Student: Which residue stands out at this site?

Tutor: A phenylalanine on one of the target's strands, offering a broad, nonpolar ring beside a helix. The target is a carbohydrate kinase family protein from a Candidatus Lokiarchaeota archaeon. All structures and outcomes here are computed, with nothing measured experimentally.

Student: The target sequence is: MVKDFDVICIGAALVDIIAKIKRHPIEDDEIYVPNLQLMSGGAAANTAYSCALLGLKVAFLGKIGYKDEFGKKIINDFKEVSLNITLIKYSQEQSTGLAYVAIEKSGDRRIYAYSGAANSLSSEEIKSEEILKAKTIFLSSLKNLEPFKKAAKIEKKKIYQ

The starting binder, an 89-residue minibinder, is: GIELYKKDGKYYVRLKLDETGDYYEASFEDAESEEELYQLAQKLFLSILQEYAKKKPTDEAKDAVIDFIGELAELFDFSFLSKLKRFLQ

The two are predicted to dock like this:
């Protein structure tokens, strides 16, 4: 049977805000950030993106904010590599996750992470009919494991049937 | 392709990137839990995938990546990890 997807990657998508700086600020300090880069991130999303670059048919299943600019960036980045977005869920209550990553010349990093909508993905949003559209699934980057347990059970049943 | 095997009580993962024989290998002998083993396997896989995306892979290489993802998915069910370990012995 021909499957719609080679893999569905399930987990977090967020935007990394990368600031390359000369030094980290001290208390009550302000530093100039000469370069600021926004990159789509999250381990599950990065895996999906890499699989799509490899030429696999990939869908991402995760949750982002409804009609916010970081969510739009993630969607646009996925579309650029023909990654399927039809399984993405949207939160009305929480915005798209982000991580602010300040990187000193030394390589020393300070990271402030906001999981946002990504961590609100629920077991009820894992649908058997969607999971069965792929040859396999990849699970990463959620603190709440309940959606993963459900997805794994659906995948395990497919193997035994 | 991807090979999971056990030698002298230790678990190994080998991923061949193409027909030239290039591969990555890691040991999971020191994993203290099935969740830790799964996380280590995912970390190795992402590293391999990122390297592989820099090349233009063959259909065999794409199939090998799909198979490895499938093996990772089976590993997430922690009771299933015990069965996989015995199978690879």
């Amino acid at each position: 049977m021909v499957k719609d997807f080679d893999v569905i990657c399930i987990g977090a998508a967020l935007v990394d805000i990368i600031a390359k700086i000369k030094r980290h600020p001290i208390e009550d300090d302000e530093i100039y950030v000469p370069n600021l880069q926004l990159m789509s991130g999250g381990a599950a999303a990065n895996t999906a993106y890499s699989c799509a670059l490899l030429g696999l048919k990939v869908a991402f299943l995760g949750k982002i904010g409804y009609k916010d600019e970081f969510g739009k960036k993630i969607i646009n980045d996925f579309k650029e590599v023909s990654l399927n977005i039809t399984l993405i869920k949207y939160s009305q209550e929480q915005s798209t996750g982000l991580a602010y990553v300040a990187i000193e010349k030394s390589g020393d990093r300070r990271i402030y992470a906001y999981s946002g909508a990504a961590n609100s993905l629920s077991s009820e949003e894992i649908k058997s009919e969607e999971i069965l559209k792929a040859k396999t699934i990849f699970l990463s980057s959620l603190k709440n494991l309940e959606p993963f347990k459900k997805a794994a059970k659906i995948e395990k049943k497919k193997i035994y049937q | 392709g991807i090979e999971l095997y056990k030698k002298d009580g230790k678990y190994y993962v080998r991923l061949k990137l193409d027909e030239t024989g290039d591969y990555y290998e890691a040991s999971f002998e020191d994993a203290e839990s099935e969740e830790e083993l799964y996380q280590l396997a995912q970390k190795l896989f992402l590293s391999i995938l990122q390297e592989y995306a820099k090349k233009k892979p063959t259909d065999e290489a794409k199939d090998a990546v799909i198979d490895f993802i499938g093996e990772l998915a089976e590993l997430f069910d922690f009771s299933f990890l015990s069965k996989l370990k015995r199978f690879l012995q």

How would E35F, Q39E and A73F change the binder's engagement with the target?

Tutor: They strengthen predicted engagement greatly, making this variant the running best. On the binder's second helix, Ala73 only grazes the target's Ile137, whereas Phe73 lies against Ile137, Leu139, Ala152, Glu155, Lys156 and Ile159. On its first helix, neither Phe35 nor Glu39 makes lasting contact. The ring filling a largely nonpolar hollow is the likeliest cause, though no variant isolates it.

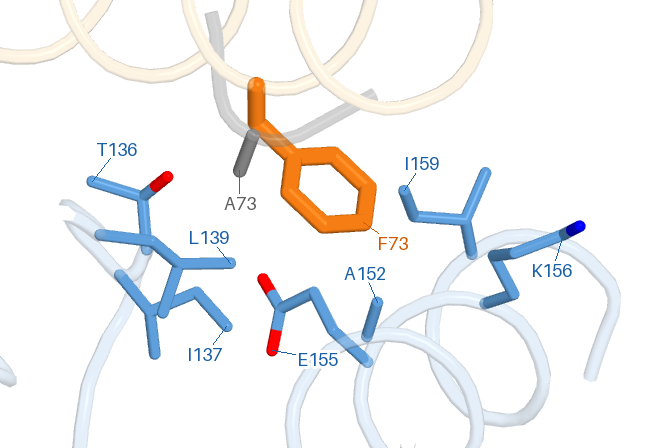
A73F near the target's Ile137, Leu139, Ala152 and Ile159, with the old side chain gray, the new one orange and target residues blue. These views use one predicted model apiece and draw its polar contacts as dashes; the description keeps to bonds found in a majority of the models.

Student: Do L49F, P57I and V65M reduce the binder's hold?

Tutor: Yes, the predicted hold is reduced, so we discard them. The binder's Leu49, on the first helix, nestles against the target's Thr47, Ser50 and Cys51, while Phe49 reaches only Leu54. Ile57, in the connecting loop, still meets the target's Leu54, and Met65 loses Leu56. The binder's Ile69 and Leu72 also leave the target's Phe138, suggesting that extra bulk shifts the helices.

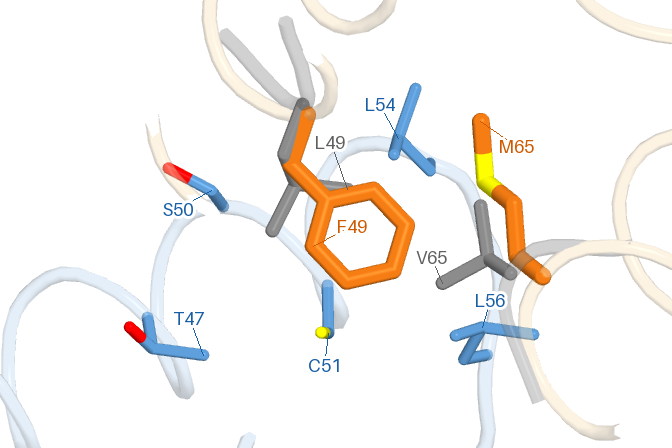
L49F and V65M with the target's Thr47, Ser50, Cys51, Leu54 and Leu56.

Student: Is K62Y with F80H an upgrade over the running best?

Tutor: No, it's a predicted downgrade. On the second helix, Tyr62 gains a hydrogen bond to the target's Asp6 but gives up lysine's contact with Leu54. Position 80 has no stable contact either way. Losing a positive charge near Asp6 may outweigh the new bond.

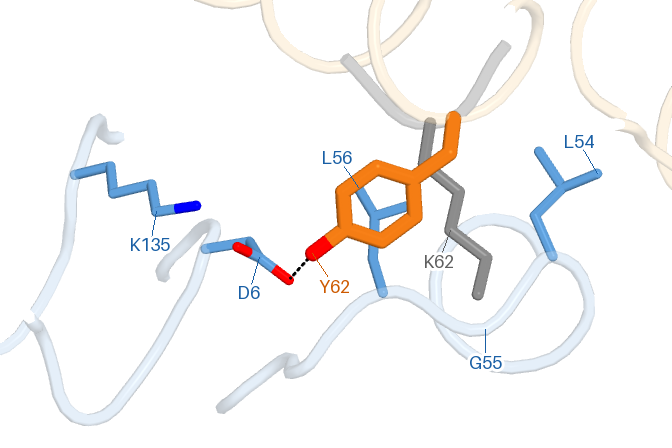
K62Y beside the target's Asp6, Leu54, Gly55 and Leu56.

Student: Assuming the T20S variant were built, would it beat the running best at binding?

Tutor: Probably not; they're predicted to be about even. Neither side chain in this binder loop engages the target, so removing a methyl group plausibly matters little. Thr20 stays.

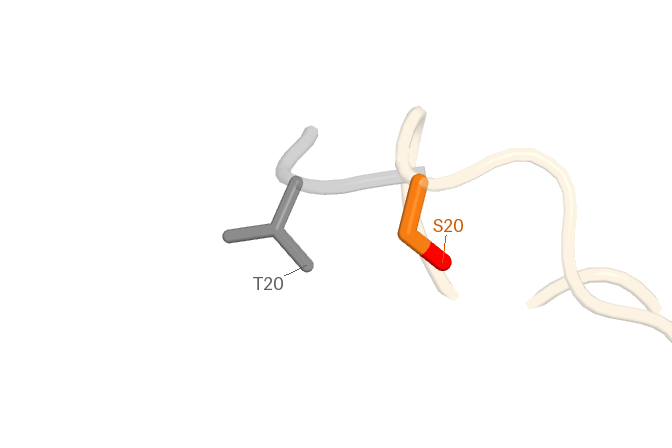
T20S, with no target residue near enough to draw.

Student: Would the variant with A26V, L44A and Y52L bind weaker or stronger?

Tutor: Stronger, by prediction, and it becomes the running best. On the first helix, Tyr52 merely brushes the target's Leu54, while Leu52 settles against it, a natural nonpolar pairing. Positions 26, on a strand, and 44, on the first helix, don't engage the target, but could contribute through the binder's fold.

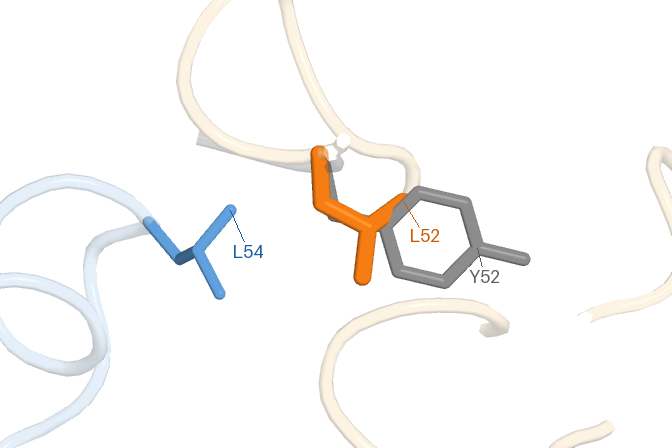
Y52L next to the target's Leu54.

Student: How would A53W and K62Y change engagement?

Tutor: They weaken predicted engagement severely, and no reliable bound arrangement emerges. In the running best, the binder's Ala53 touches the target's Leu53, and Lys62 meets Gly55 and Leu56. Tryptophan may be too large there, but with Tyr62 also present, blame is uncertain.

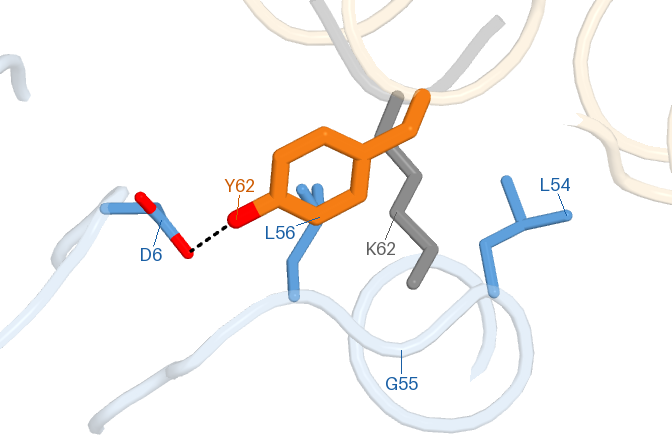
K62Y with the target's Asp6, Leu54, Gly55 and Leu56.

Student: Do L49M and K62A loosen the hold?

Tutor: Yes, the computed hold is looser. Met49 keeps leucine's partners on the target, but Ala62 loses Gly55, and the binder's Gln42 loses its hydrogen bond to the target's Ser140. The shortened side chain or methionine's greater flexibility could be responsible.

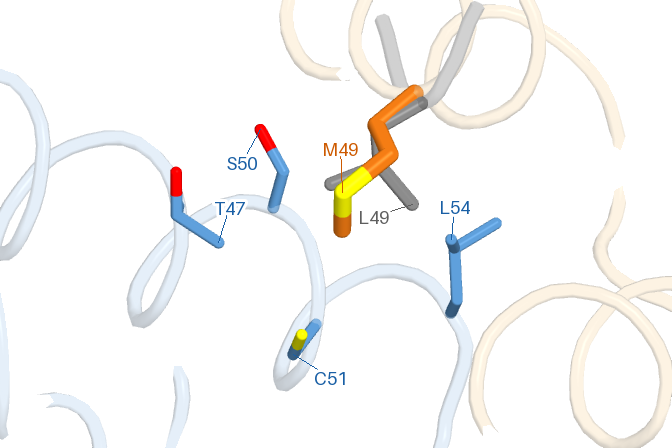
L49M against the target's Thr47, Ser50, Cys51 and Leu54.

Student: Is L81E an upgrade?

Tutor: Yes, it's a predicted upgrade, and we carry it forward. Leu81, on the second helix, has no regular partner, whereas Glu81 forms a salt bridge with the target's Lys156. This edit stands alone, so the gain belongs to it, probably through that charge pairing.

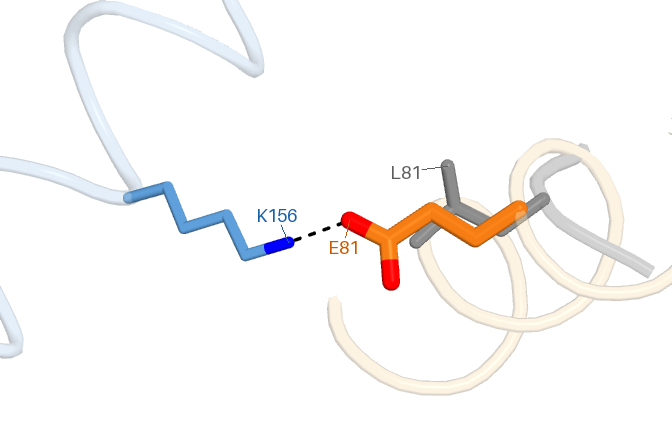
L81E and the target's Lys156.

Student: If built, would a variant with Q42F and L46N beat the running best?

Tutor: Probably not; it's predicted to fall far short. On the first helix, Gln42 rests on the target's Phe138 and hydrogen-bonds to Ser140 and the backbone of Leu139. Phe42 keeps only the packing, having no polar group. The binder's position 46 trades packing on the target's Asn46 for a hydrogen bond to Ser50, apparently poor compensation.

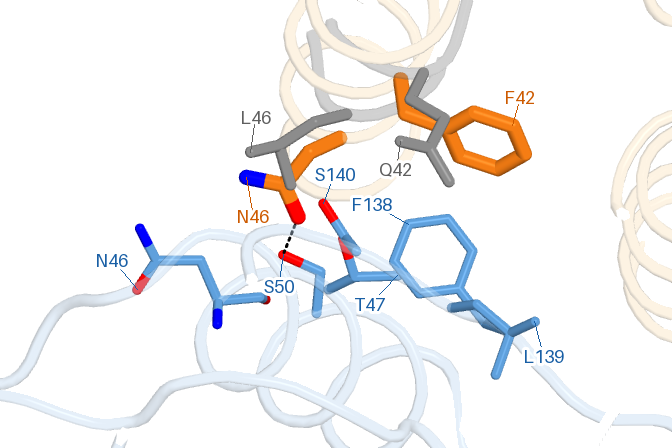
Q42F and L46N with the target's Asn46, Ser50, Phe138, Leu139 and Ser140.

Student: Would F45H with P57L bind weaker or stronger?

Tutor: Much weaker, the predictions say. The first helix's Phe45 lies against the target's Phe138, but the smaller, more polar His45 finds no consistent partner. Leu57 still meets the target's Leu54, although it lacks proline's rigidity. Losing the contact between the rings seems the likelier cost.

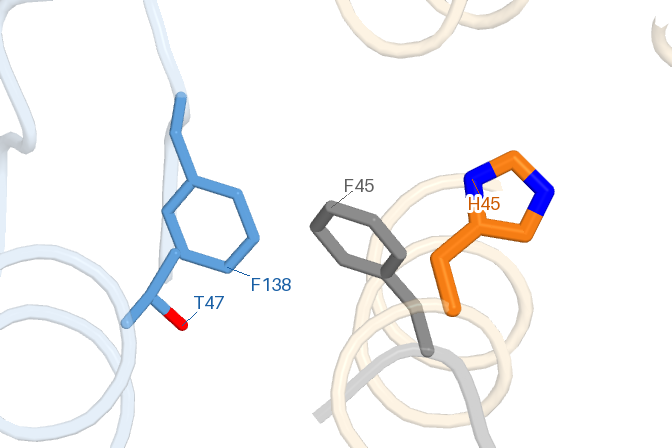
F45H near the target's Thr47 and Phe138.

Student: What would L46S, V65I and E74Y do to engagement?

Tutor: They weaken it sharply in the prediction. Ser46 replaces leucine's packing with a hydrogen bond to the target's Thr47. On the second helix, Ile65 keeps the target's Leu56, and Tyr74 leans more fully on Ile159. However, the binder's Gln42, Leu49 and Leu72 lose the target's Ser140, Cys51 and Phe138, respectively. Gains at the edge apparently cannot offset a loosened center.

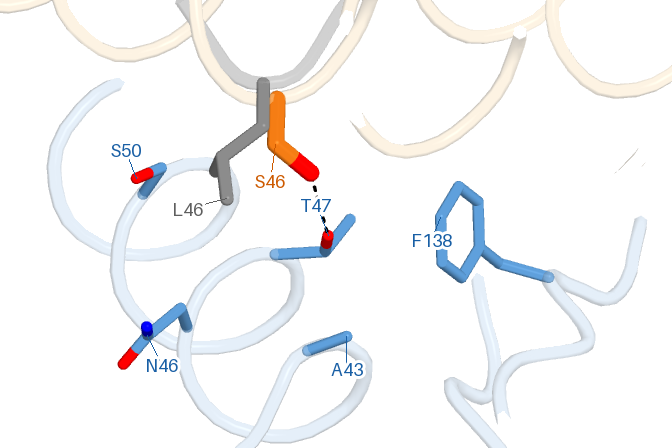
L46S among the target's Asn46, Thr47, Ser50 and Phe138.

Student: Do D59E and D77I reduce the hold?

Tutor: No, the predicted hold becomes firmer, giving a new running best. Both lie on the second helix, where position 59 stays clear of the target. Ile77 gives up aspartate's salt bridge to the target's Lys156 and only skims that residue and Ala152. The contacts don't explain the gain, though the binder's Glu81 may make another acid there redundant.

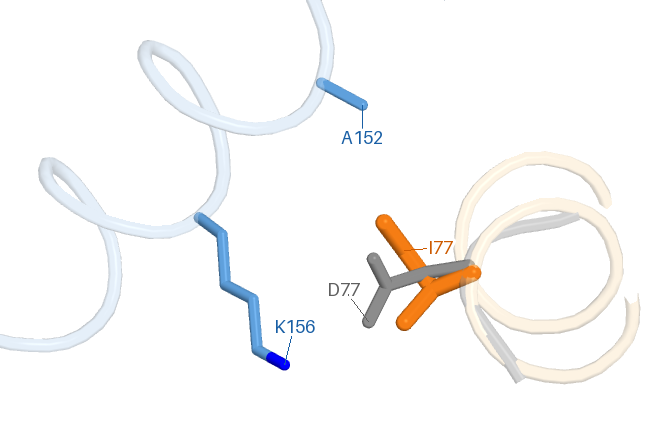
D77I beside the target's Ala152 and Lys156.

Student: Are F45W, P57G and F76Y an upgrade?

Tutor: No, they're a large predicted downgrade. Trp45 hardly reaches the target's Phe138, and Gly57 nearly loses Leu54. On the second helix, Tyr76 keeps the target's Leu139 and Phe148 but loses Ala152. An ill-fitting ring, a floppier loop or a hydroxyl in nonpolar surroundings could each contribute.

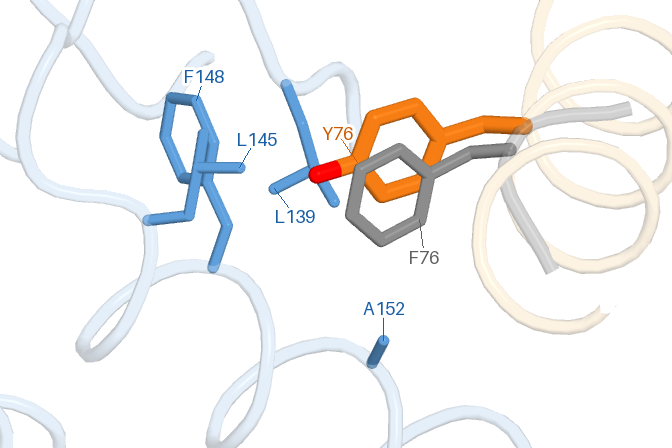
F76Y with the target's Leu139, Leu145, Phe148 and Ala152.

Student: Assuming Q42V, L46E and F73Y were built together, would they beat the running best?

Tutor: Probably not; they're expected to fall short. Val42 touches the target's Phe138 but cannot make glutamine's hydrogen bonds, and charged Glu46 makes only glancing contact. Tyr73 adds hydrogen bonds to the target's backbone at Ala152 and Lys156, so it might be acceptable, with its benefit masked by the other edits.

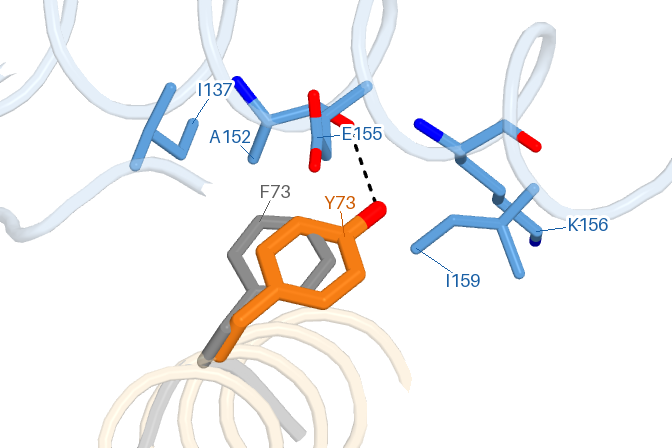
F73Y near the target's Ile137, Ala152, Glu155, Lys156 and Ile159.

Student: Would L46F, Q50N and F73W bind weaker or stronger?

Tutor: Far weaker, as modelled. The binder's Phe46 keeps leucine's partners, and its Asn50, also on the first helix, turns a faint touch on the target's Ser50 into a hydrogen bond. Trp73 loses the target's Ala152 while reaching Lys156 and Ile159. The contacts hardly explain so large a drop, though the bigger rings may crowd the interface.

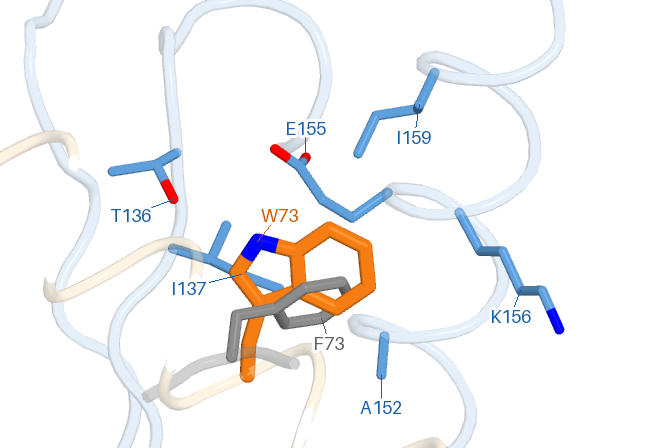
F73W with the target's Ile137, Ala152, Lys156 and Ile159.

Student: How would L49F, E81I and K83E alter engagement?

Tutor: They weaken computed engagement greatly. Phe49 retains the target's Thr47 but loses Ser50 and Cys51. Ile81 cannot pair with the target's Lys156, although the binder's Glu74 takes over that role. Further along the second helix, Glu83 loses lysine's faint touch on the target's Leu145. Again, a ring seems ill-suited to position 49.

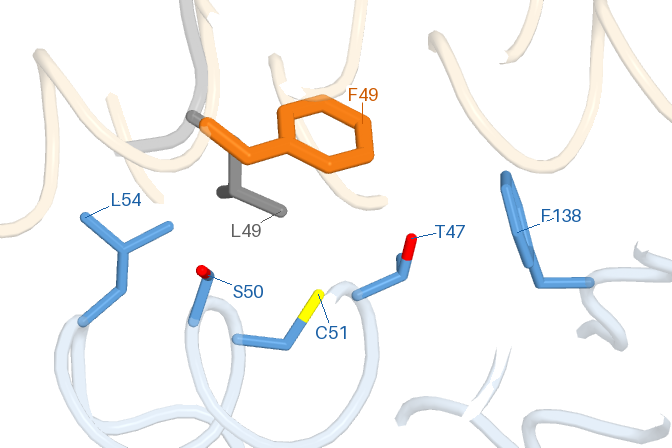
L49F beside the target's Thr47, Ser50 and Cys51.

Student: Do Y38Q, L49V and K56E reduce the hold?

Tutor: Yes, the predicted hold is reduced. On the first helix, Gln38 loses tyrosine's hydrogen bond to the backbone of the target's Leu139, and Val49 no longer reaches Thr47. The binder's loop position 56 is unengaged either way. The shorter side chains at 38 and 49 plausibly lack reach.

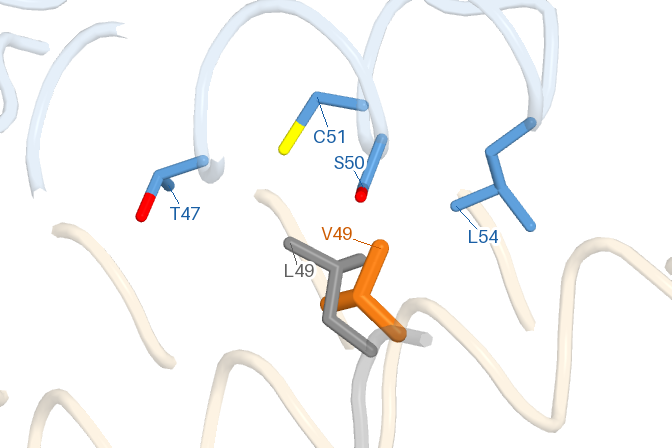
L49V with the target's Thr47, Ser50 and Cys51.

Student: Are Q42N, F68L and F73L an upgrade?

Tutor: No, they're a downgrade by prediction. Asn42 keeps the target's Phe138 and the bond to Leu139, but loses Ser140. Leu73 keeps phenylalanine's partners, perhaps filling the space less completely, while position 68, on the same helix, stays off the target. The missing hydrogen bond is the clearest suspect.

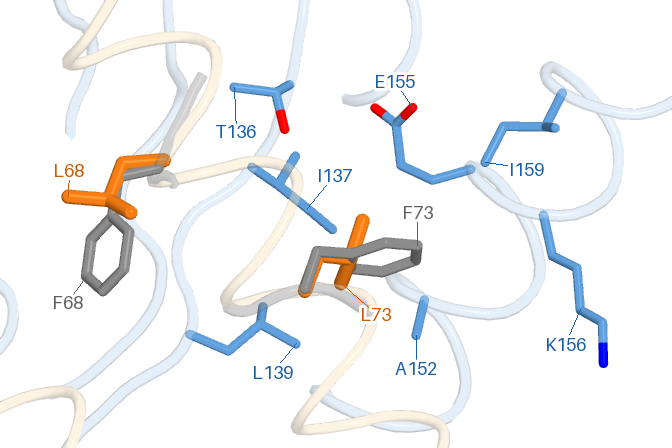
F73L and F68L, with the target's Ile137, Leu139, Ala152 and Glu155.

Student: Which design is best overall?

Tutor: The one carrying A26V, E35F, Q39E, L44A, Y52L, D59E, A73F, D77I and L81E. It has a confidently modelled interface and is predicted to bind far better than the start.

Its sequence is: GIELYKKDGKYYVRLKLDETGDYYEVSFEDAESEFELYELAQKAFLSILQELAKKKPTEEAKDAVIDFIGELFELFIFSFESKLKRFLQ

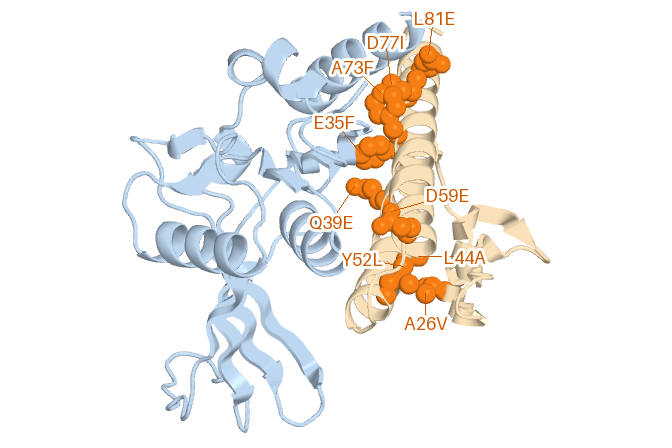
The final complex, with the target pale blue, the binder pale orange and side chains differing from the start as orange spheres.

Student: What does this target want from a binder?

Tutor: The predictions favor a close-fitting nonpolar surface with a few well-placed polar groups, though most edits come in combinations, so individual preferences are inferred. The target's Phe138 is covered by the binder's Phe45, Ile69 and Leu72. The binder's Phe73 and Phe76 fill the region around the target's Ile137, Leu139, Phe148 and Ala152. Leucines at binder positions 46 and 49 suit the target helix bearing Thr47, while Ala53, Pro57, Lys62 and Val65 cover the target's stretch from Leu53 to Leu56.

For polar contacts, the predictions favor the binder's Tyr38 and Gln42 bonding to the target's Leu139 backbone, with Gln42 also reaching Ser140, and Glu81 paired with the target's Lys156. They disfavor larger rings at binder positions 45, 46, 49, 53 and 62, shorter side chains at 38, 42 and 49, and trading the nonpolar packing at 45 or 46 for polar groups.